Q: The target is the Activator of Hsp90 ATPase homologue 1/2-like C-terminal domain-containing protein, from bacteria: MPTTNVERFVGAPRANVFRALLDARSVRTWMVPDGMSSRVLEFDPRVGGRFRISLTYDRPTEAGKTTAHTDTFHGVFARLVPDREVVQTVEFETEDPDLRGEMTVTYTLVDAPGGTTVTARHENLPPGLSPRDNETGFRMALAKLARLNERAAED

The starting nanobody, numbered sequentially along the chain: DVQLVESGGGLVQAGGSLGLSCAASGTTLSSYAVGWYRQAPGKQREMVATSYITGTIDYADSAKGRFTISRDNAKNTVYLQMNSLKPEDTAVYYCNYKSYGMYVPDRGYWGQGTQVTVSS

This is the structural model for those sequences.
Amino acid sequence: MPTTNVERFVGAPRANVFRALLDARSVRTWMVPDGMSSRVLEFDPRVGGRFRISLTYDRPTEAGKTTAHTDTFHGVFARLVPDREVVQTVEFETEDPDLRGEMTVTYTLVDAPGGTTVTARHENLPPGLSPRDNETGFRMALAKLARLNERAAED
Amino acid sequence: DVQLVESGGGLVQAGGSLGLSCAASGTTLSSYAVGWYRQAPGKQREMVATSYITGTIDYADSAKGRFTISRDNAKNTVYLQMNSLKPEDTAVYYCNYKSYGMYVPDRGYWGQGTQVTVSS
């Protein structure tokens, strides 16, 4: 099962970044691809707490004029180390045999000059989840996380 | 660039057979779920057959027992063998490779299509 690892510098203290990882309003803003909208359906950011998020295309896809597609996933906050680490289980709500199974995402926060280095490690990717596309998606999401935190710091 | 090129379409009499091919470039076939879809005039595009990465194969009810999807990973090509063709099978046939990522939009790669016409 493949693992991906993506790193991003964020110009904000670890505490601010940690809060944005665990705040539903923030997650709705940064953890969403361009061209999609997010609904945070469940979000209990404590060890053993559940989350459930639904991503919906802003426009119908061109896959044979298919209707708008919604990707829903859920999981559990498996480990929280204040200002340092967030571990989540993640699983798609899907009938696609290529996408079934539990994955693990680990966010690690480390001090760096002028801010924080965030590493997102994604493990146990199902066969249908392309490692390269997954890295691209995480890179884009972490860039939004950075902008969110850097905008707040500038105000 | 991922490019998909369908071939093998044409005119065939009812009861006949036709083999479609979909050659891929810019990627590796084994990394994708692959499907055949069709669109008849005035109708929505519909799934005909899907070959999942895990090895599961799913057919539309209209295709079961008559159509067979298969892969040749060495040639980076997927096939649809169509037997016992009916006029109702007349459509443009498209192949589709599905690409997924956690935080990227799901989307497929599509070919330009190949026309299949079944005369009565």
């Amino acid at each position: 099962m493949p693992t991906t690892n993506v790193e991003r510098f964020v110009g904000a203290p670890r505490a601010n970044v940690f809060r944005a990882l665990l705040d539903a309003r923030s997650v709705r803003t940064w953890m969403v691809p361009d061209g999609m909208s997010s609904r945070v359906l469940e979000f209990d950011p404590r060890v053993g707490g559940r989350f459930r998020i639904s991503l919906t295309y802003d426009r119908p896809t061109e896959a044979g004029k298919t209707t708008a597609h919604t990707d829903t996933f859920h999981g559990v906050f498996a480990r929280l180390v204040p200002d340092r680490e967030v571990v989540q289980t993640v699983e798609f709500e899907t009938e696609d045999p290529d996408l079934r199974g539990e994955m693990t995402v680990t966010y690690t926060l480390v001090d760096a000059p002028g801010g924080t280095t965030v590493t997102a490690r994604h493990e146990n990717l199902p066969p249908g989840l392309s490692p390269r596309d997954n890295e691209t998606g995480f890179r884009m999401a972490l860039a939004k996380l950075a902008r969110l935190n850097e905008r707040a710091a500038e105000d | 660039d991922v490019q998909l090129v369908e071939s093998g379409g044409g005119l065939v009499q009812a009861g006949g057979s036709l083999g479609l091919s979909c050659a891929a470039s810019g990627t590796t076939l084994s990394s994708y779920a692959v499907g055949w879809y069709r669109q008849a005039p005035g109708k929505q595009r519909e799934m005909v057959a899907t070959s999942y990465i895990t090895g599961t194969i799913d057919y539309a009810d209209s295709a079961k027992g008559r159509f067979t999807i298969s892969r040749d990973n060495a040639k980076n090509t997927v096939y649809l063998q169509m037997n016992s063709l009916k006029p109702e099978d007349t459509a443009v046939y498209y192949c589709n490779y599905k690409s997924y990522g956690m935080y990227v939009p799901d989307r497929g790669y599509w070919g330009q299509g190949t026309q299949v016409t079944v005369s009565s």

A: All structures and binding outcomes here are predictions, with no measurements behind them.

Q: In the binder, CDR2's Y52 rests against target D96, P97 and D98, and CDR3's S99 hydrogen-bonds to target D133. What happens to binding with Y52S and S99L?

A: It is predicted to get much weaker, and no reliable pose emerges. Losing the ring, the hydrogen bond or both could be responsible.

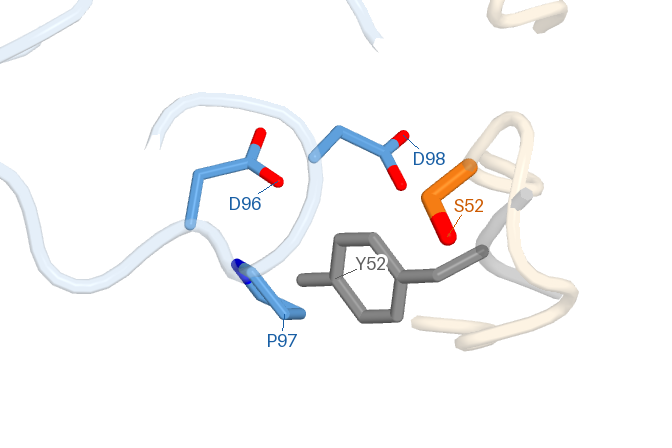
Y52S beside target D96, P97 and D98, with the old side chain gray, the new one orange and target residues blue. Only one of the repeated predictions is pictured each time, with dashes for its possible hydrogen bonds; the text goes by what most predictions agree on, which may be fewer bonds.

Q: Is Y52I alone, at that same contact, likely to strengthen binding?

A: No, it probably weakens it greatly. Again the placement is uncertain, suggesting that a branched aliphatic side chain cannot replace tyrosine against this loop.

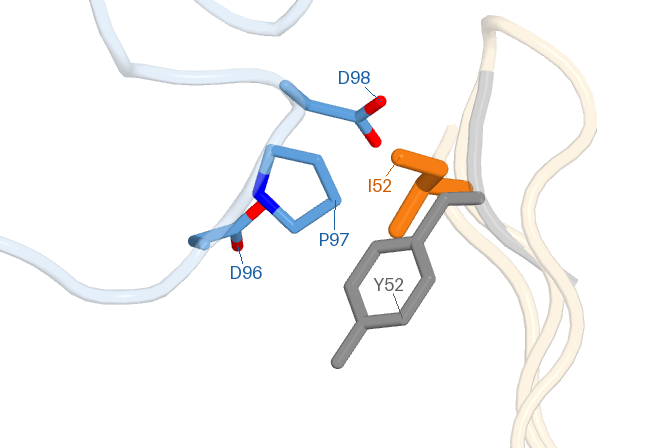
Y52I laid onto the starting pose, near target D96, P97 and D98.

Q: CDR3's D106 touches target Y57, bonds to it through the backbone, hydrogen-bonds to H69 and sits near D71. True or false: D106I would favor binding.

A: True, as modelled, and this design becomes the template, the best so far on which further mutations are made. Isoleucine keeps only the backbone bond to Y57. Relieving repulsion from the acidic D71 probably outweighs the lost contacts.

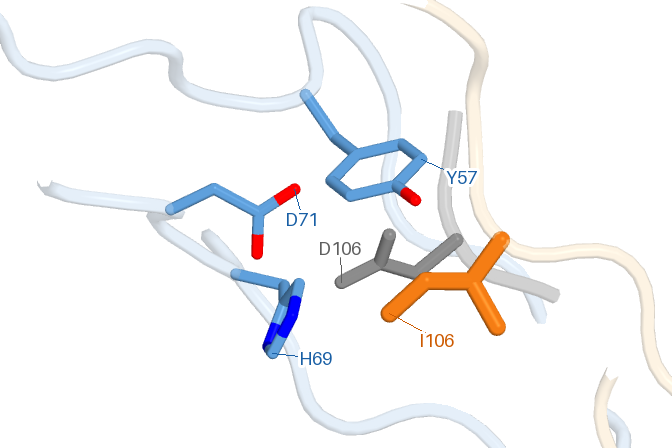
D106I with target Y57, H69 and D71.

Q: Binder S99 bonds to target D133. CDR3's M102 fills a pocket of target F73, V90, F92, H122 and F138, with a backbone bond to N134. Briefly: S99K plus M102Y, and binding?

A: Predicted to impair it badly, so the template stays. Lysine forms a salt bridge with D133, but tyrosine loses F73, F138 and the N134 bond while reaching target M103 and L129. The rigid ring may fit poorly, though the two effects cannot be separated.

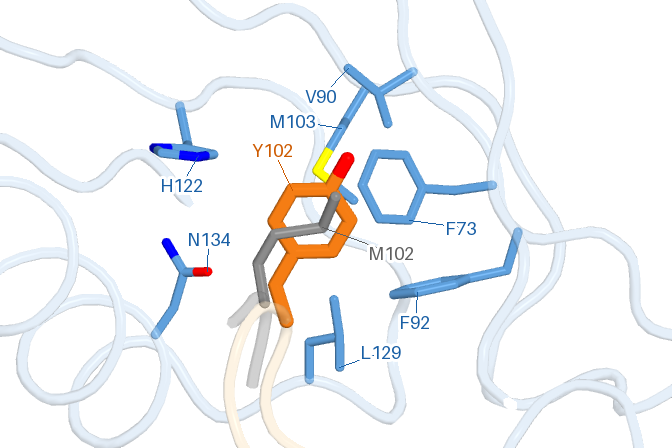
M102Y among target F73, V90, F92, M103, H122, L129 and N134.

Q: CDR2's I53 touches target D98 and P127, with a backbone bond to D98. CDR3's Y100 touches target L99 and pairs backbones with S130. Is I53Y with Y100K an upgrade?

A: No, a predicted downgrade, and both are dropped. The lysine bridges to target D96 and D98, and the new tyrosine lies against P127 and G128. However, binder P105 leaves target P33 and M36, and I106 loses Y57 as CDR3 picks up target K65. That rearrangement may cost more than the salt bridges repay.

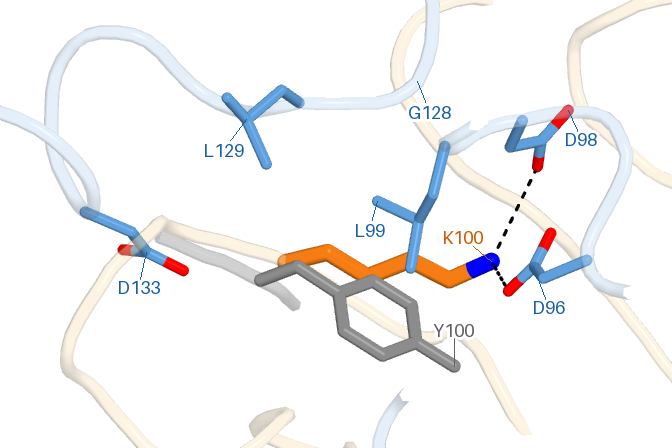
Y100K with target D96, D98, L99, G128, L129 and D133.

Q: Binder Y52 lies along target D96 to D98, and M102 occupies the pocket. Should Y52R and M102L go into affinity maturation?

A: No, together they are predicted to undermine binding severely. Leucine retains methionine's contacts, whereas arginine trades the tyrosine's packing for a salt bridge with D96, and binder T56 loses target P97. That points toward Y52R without clearing leucine.

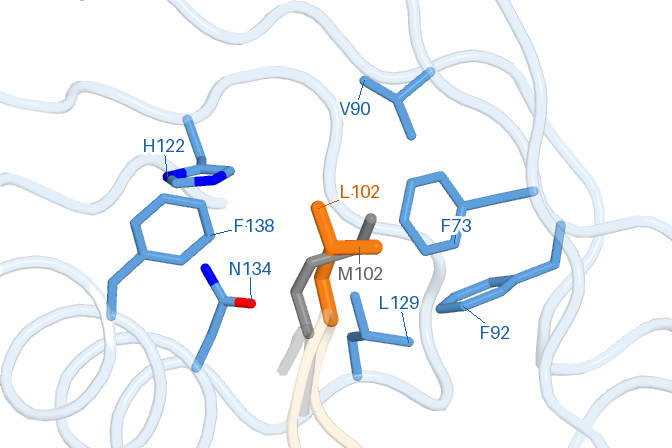
M102L among target F73, V90, F92, H122, L129, N134 and F138.

Q: CDR2's T56 touches target P97, while binder Y100 meets target L99 and S130. What happens with T56E and Y100R?

A: Predicted binding improves, and both join the template. The glutamate keeps P97 and forms a salt bridge with the target's R100. The binder's new R100 keeps its predecessor's contacts, adds L129 and bridges to D71. Complementary charges plausibly explain the gain, despite binder T54 losing a hydrogen bond to D98 and M102 losing V90. Neither mutation can claim sole credit.

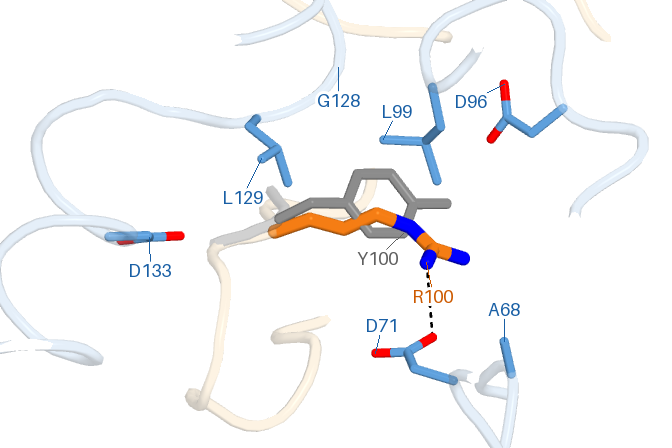
Y100R with target D71, D96, L99, G128, L129 and D133.

Q: Binder M102 still sits in the pocket, and CDR3's V104 touches target D133. Is M102T with V104L likely to strengthen binding?

A: No, it probably weakens it sharply, so neither is kept. Leucine adds target T136 and G137, and threonine gains a hydrogen bond to N134 but loses F73, F92, H122 and F138. It is probably too short and polar to fill the pocket.

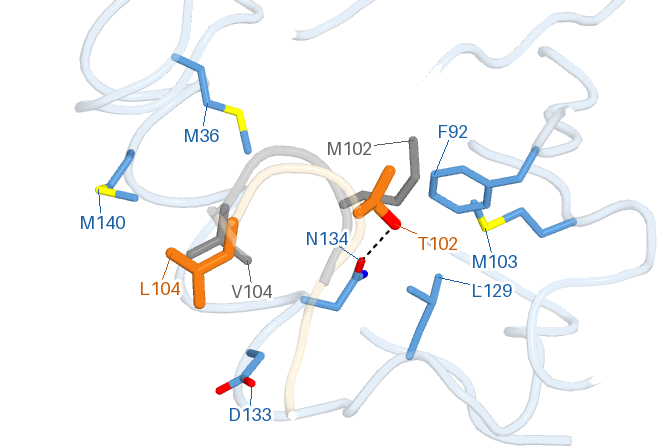
M102T and V104L with target M36, F92, M103, L129, D133 and N134.

Q: Binder I53 contacts target D98 and P127, and binder R100 contacts target D71, L99, L129 and S130. True or false: I53T with R100K would favor binding.

A: False; the pair is predicted to disfavor it, and the template stands. Threonine adds a hydrogen bond to D98 but loses P127. Lysine bridges to D96 instead of D71 and loses L129. Reduced nonpolar packing at either position could explain the decline.

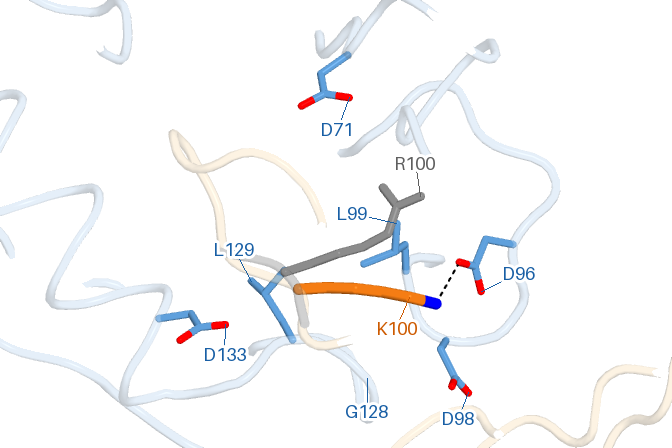
R100K with target D71, D96, D98, L99 and L129.

Q: CDR3's K98 has no lasting target contact, while M102 lies among the target's aromatic rings. Briefly: K98Q plus M102E, and binding?

A: Predicted to impair it heavily, with no dependable pose. Burying a carboxylate in a largely hydrophobic pocket is the likely problem, although K98Q might disturb the binder's loop.

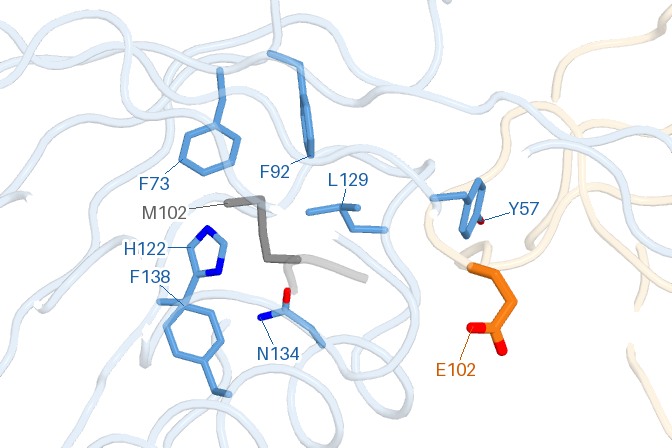
M102E laid onto the template's pose, near target F73, F92, H122, N134 and F138.

Q: Binder R100 bridges to target D71, and CDR3's P105 nestles against target P33, M36 and Y57. Is R100H with P105K an upgrade?

A: No, a large predicted downgrade, so both are discarded. Histidine loses D71 and L129, while lysine exchanges P33 for G35. The missing salt bridge and the loss of proline's rigidity may both matter.

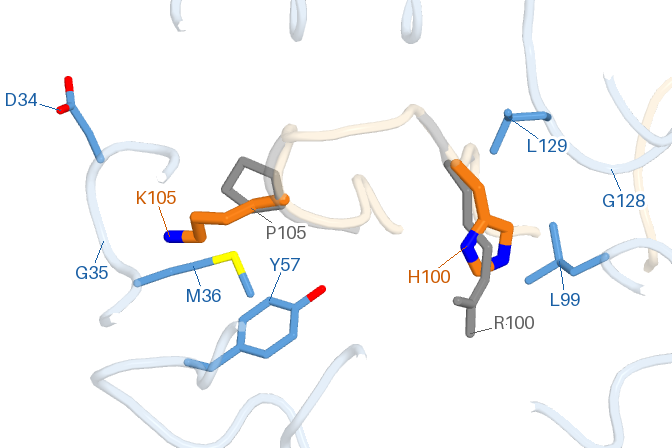
R100H and P105K with target G35, M36, Y57, L99 and L129.

Q: CDR2's T54 touches target P97 and D98, with a backbone bond to D98. Should T54I go into affinity maturation?

A: Optional; predicted binding is about the same, and the template keeps threonine. Isoleucine gives up packing against D98 but preserves P97 and the backbone bond, so the hydroxyl seems dispensable.

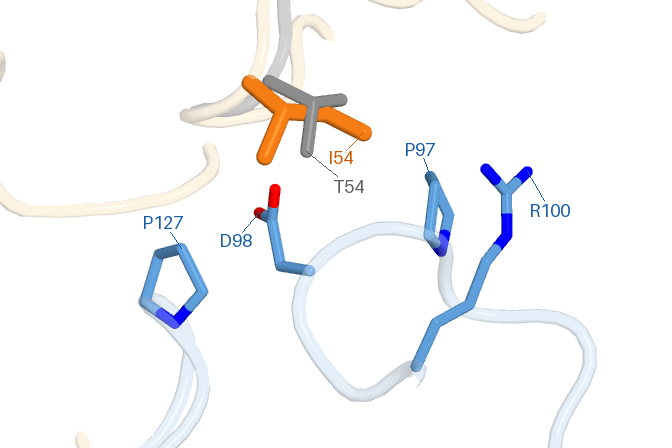
T54I with target P97, D98, R100 and P127.

Q: Binder Y52 covers target D96 to D98, and E56 touches target P97 and pairs with target R100. What happens with Y52W and E56A?

A: Predicted binding gets much weaker, so neither is retained. Tryptophan touches the same residues as tyrosine, but alanine loses the salt bridge and only grazes P97. This suggests the glutamate matters, though the larger ring may also carry a cost.

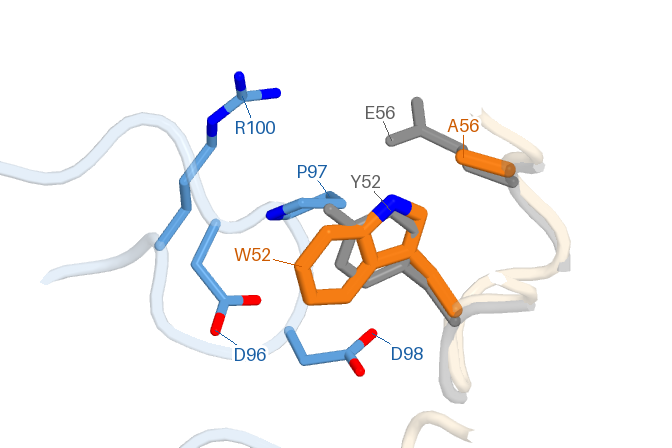
Y52W and E56A with target D96, P97, D98 and R100.

Q: Binder T54 sits against target P97 and D98, and CDR3's Y103 against target M31, F73, G137 and F138. Is T54V with Y103L likely to strengthen binding?

A: Yes, likely, and both enter the template. Valine keeps P97 and the backbone bond to D98. Leucine keeps all but F73, and binder M102 regains target V90. The smaller residue at 103 may let methionine settle better. Since the similar T54I is neutral, Y103L is the likelier contributor, but it is not tested alone.

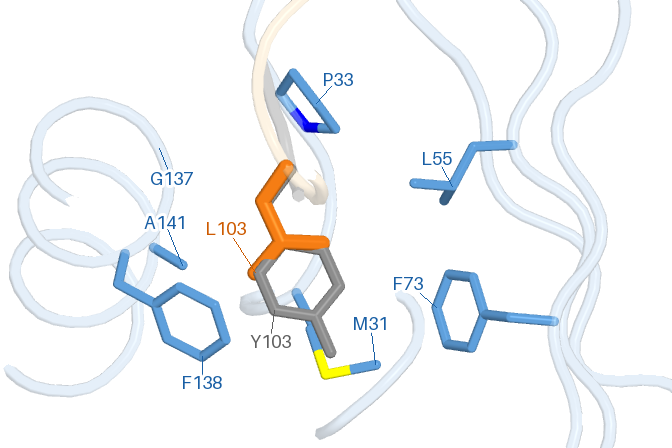
Y103L with target M31, P33, L55, F73, G137, F138 and A141.

Q: CDR3's G101 only brushes target L129, D133 and N134. True or false: G101W would favor binding.

A: False; it is predicted to disfavor it strongly, leaving no trustworthy pose. There may be no room for tryptophan, or the loop may need glycine's backbone freedom.

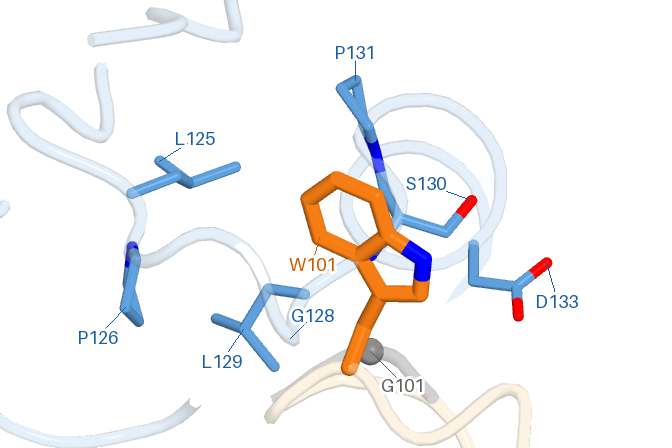
G101W laid onto the template's pose, near target G128, L129, S130, P131 and D133.

Q: Which design comes out best?

A: The one carrying T54V, T56E, Y100R, Y103L and D106I. It is predicted to bind far better than the start, with a confidently modelled interface: DVQLVESGGGLVQAGGSLGLSCAASGTTLSSYAVGWYRQAPGKQREMVATSYIVGEIDYADSAKGRFTISRDNAKNTVYLQMNSLKPEDTAVYYCNYKSRGMLVPIRGYWGQGTQVTVSS

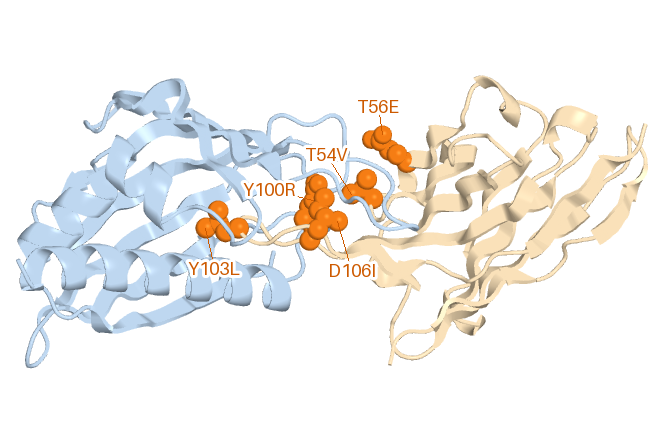
The final complex, target pale blue and binder pale orange, with side chains that differ from the start as orange spheres.

Q: What does this target want from a binder?

A: In CDR3, the predictions favor a flexible, hydrophobic methionine at 102 for the pocket of target F73, V90, F92, H122 and F138. Around it they favor glycine at 101, leucine at 103 against target M31, G137 and F138, and proline at 105 against target P33 and M36. Binder S99 hydrogen-bonds to target D133. Arginine at binder 100 touches target L99 and pairs backbones with S130, though its D71 salt bridge is absent from the final model.

In CDR2, they favor tyrosine at 52 along target D96 to D98, isoleucine at 53 against P127, and glutamate at 56 facing target R100. Position 54 tolerates threonine, valine or isoleucine, each keeping a backbone bond to D98.

They argue against an acid at binder 106, bulk at 101 and losing the ring at 52. Short, charged or aromatic replacements at 102 also look unfavorable, though each comes with a second mutation. A new salt bridge is no guarantee of better predicted binding when packing is lost along with it.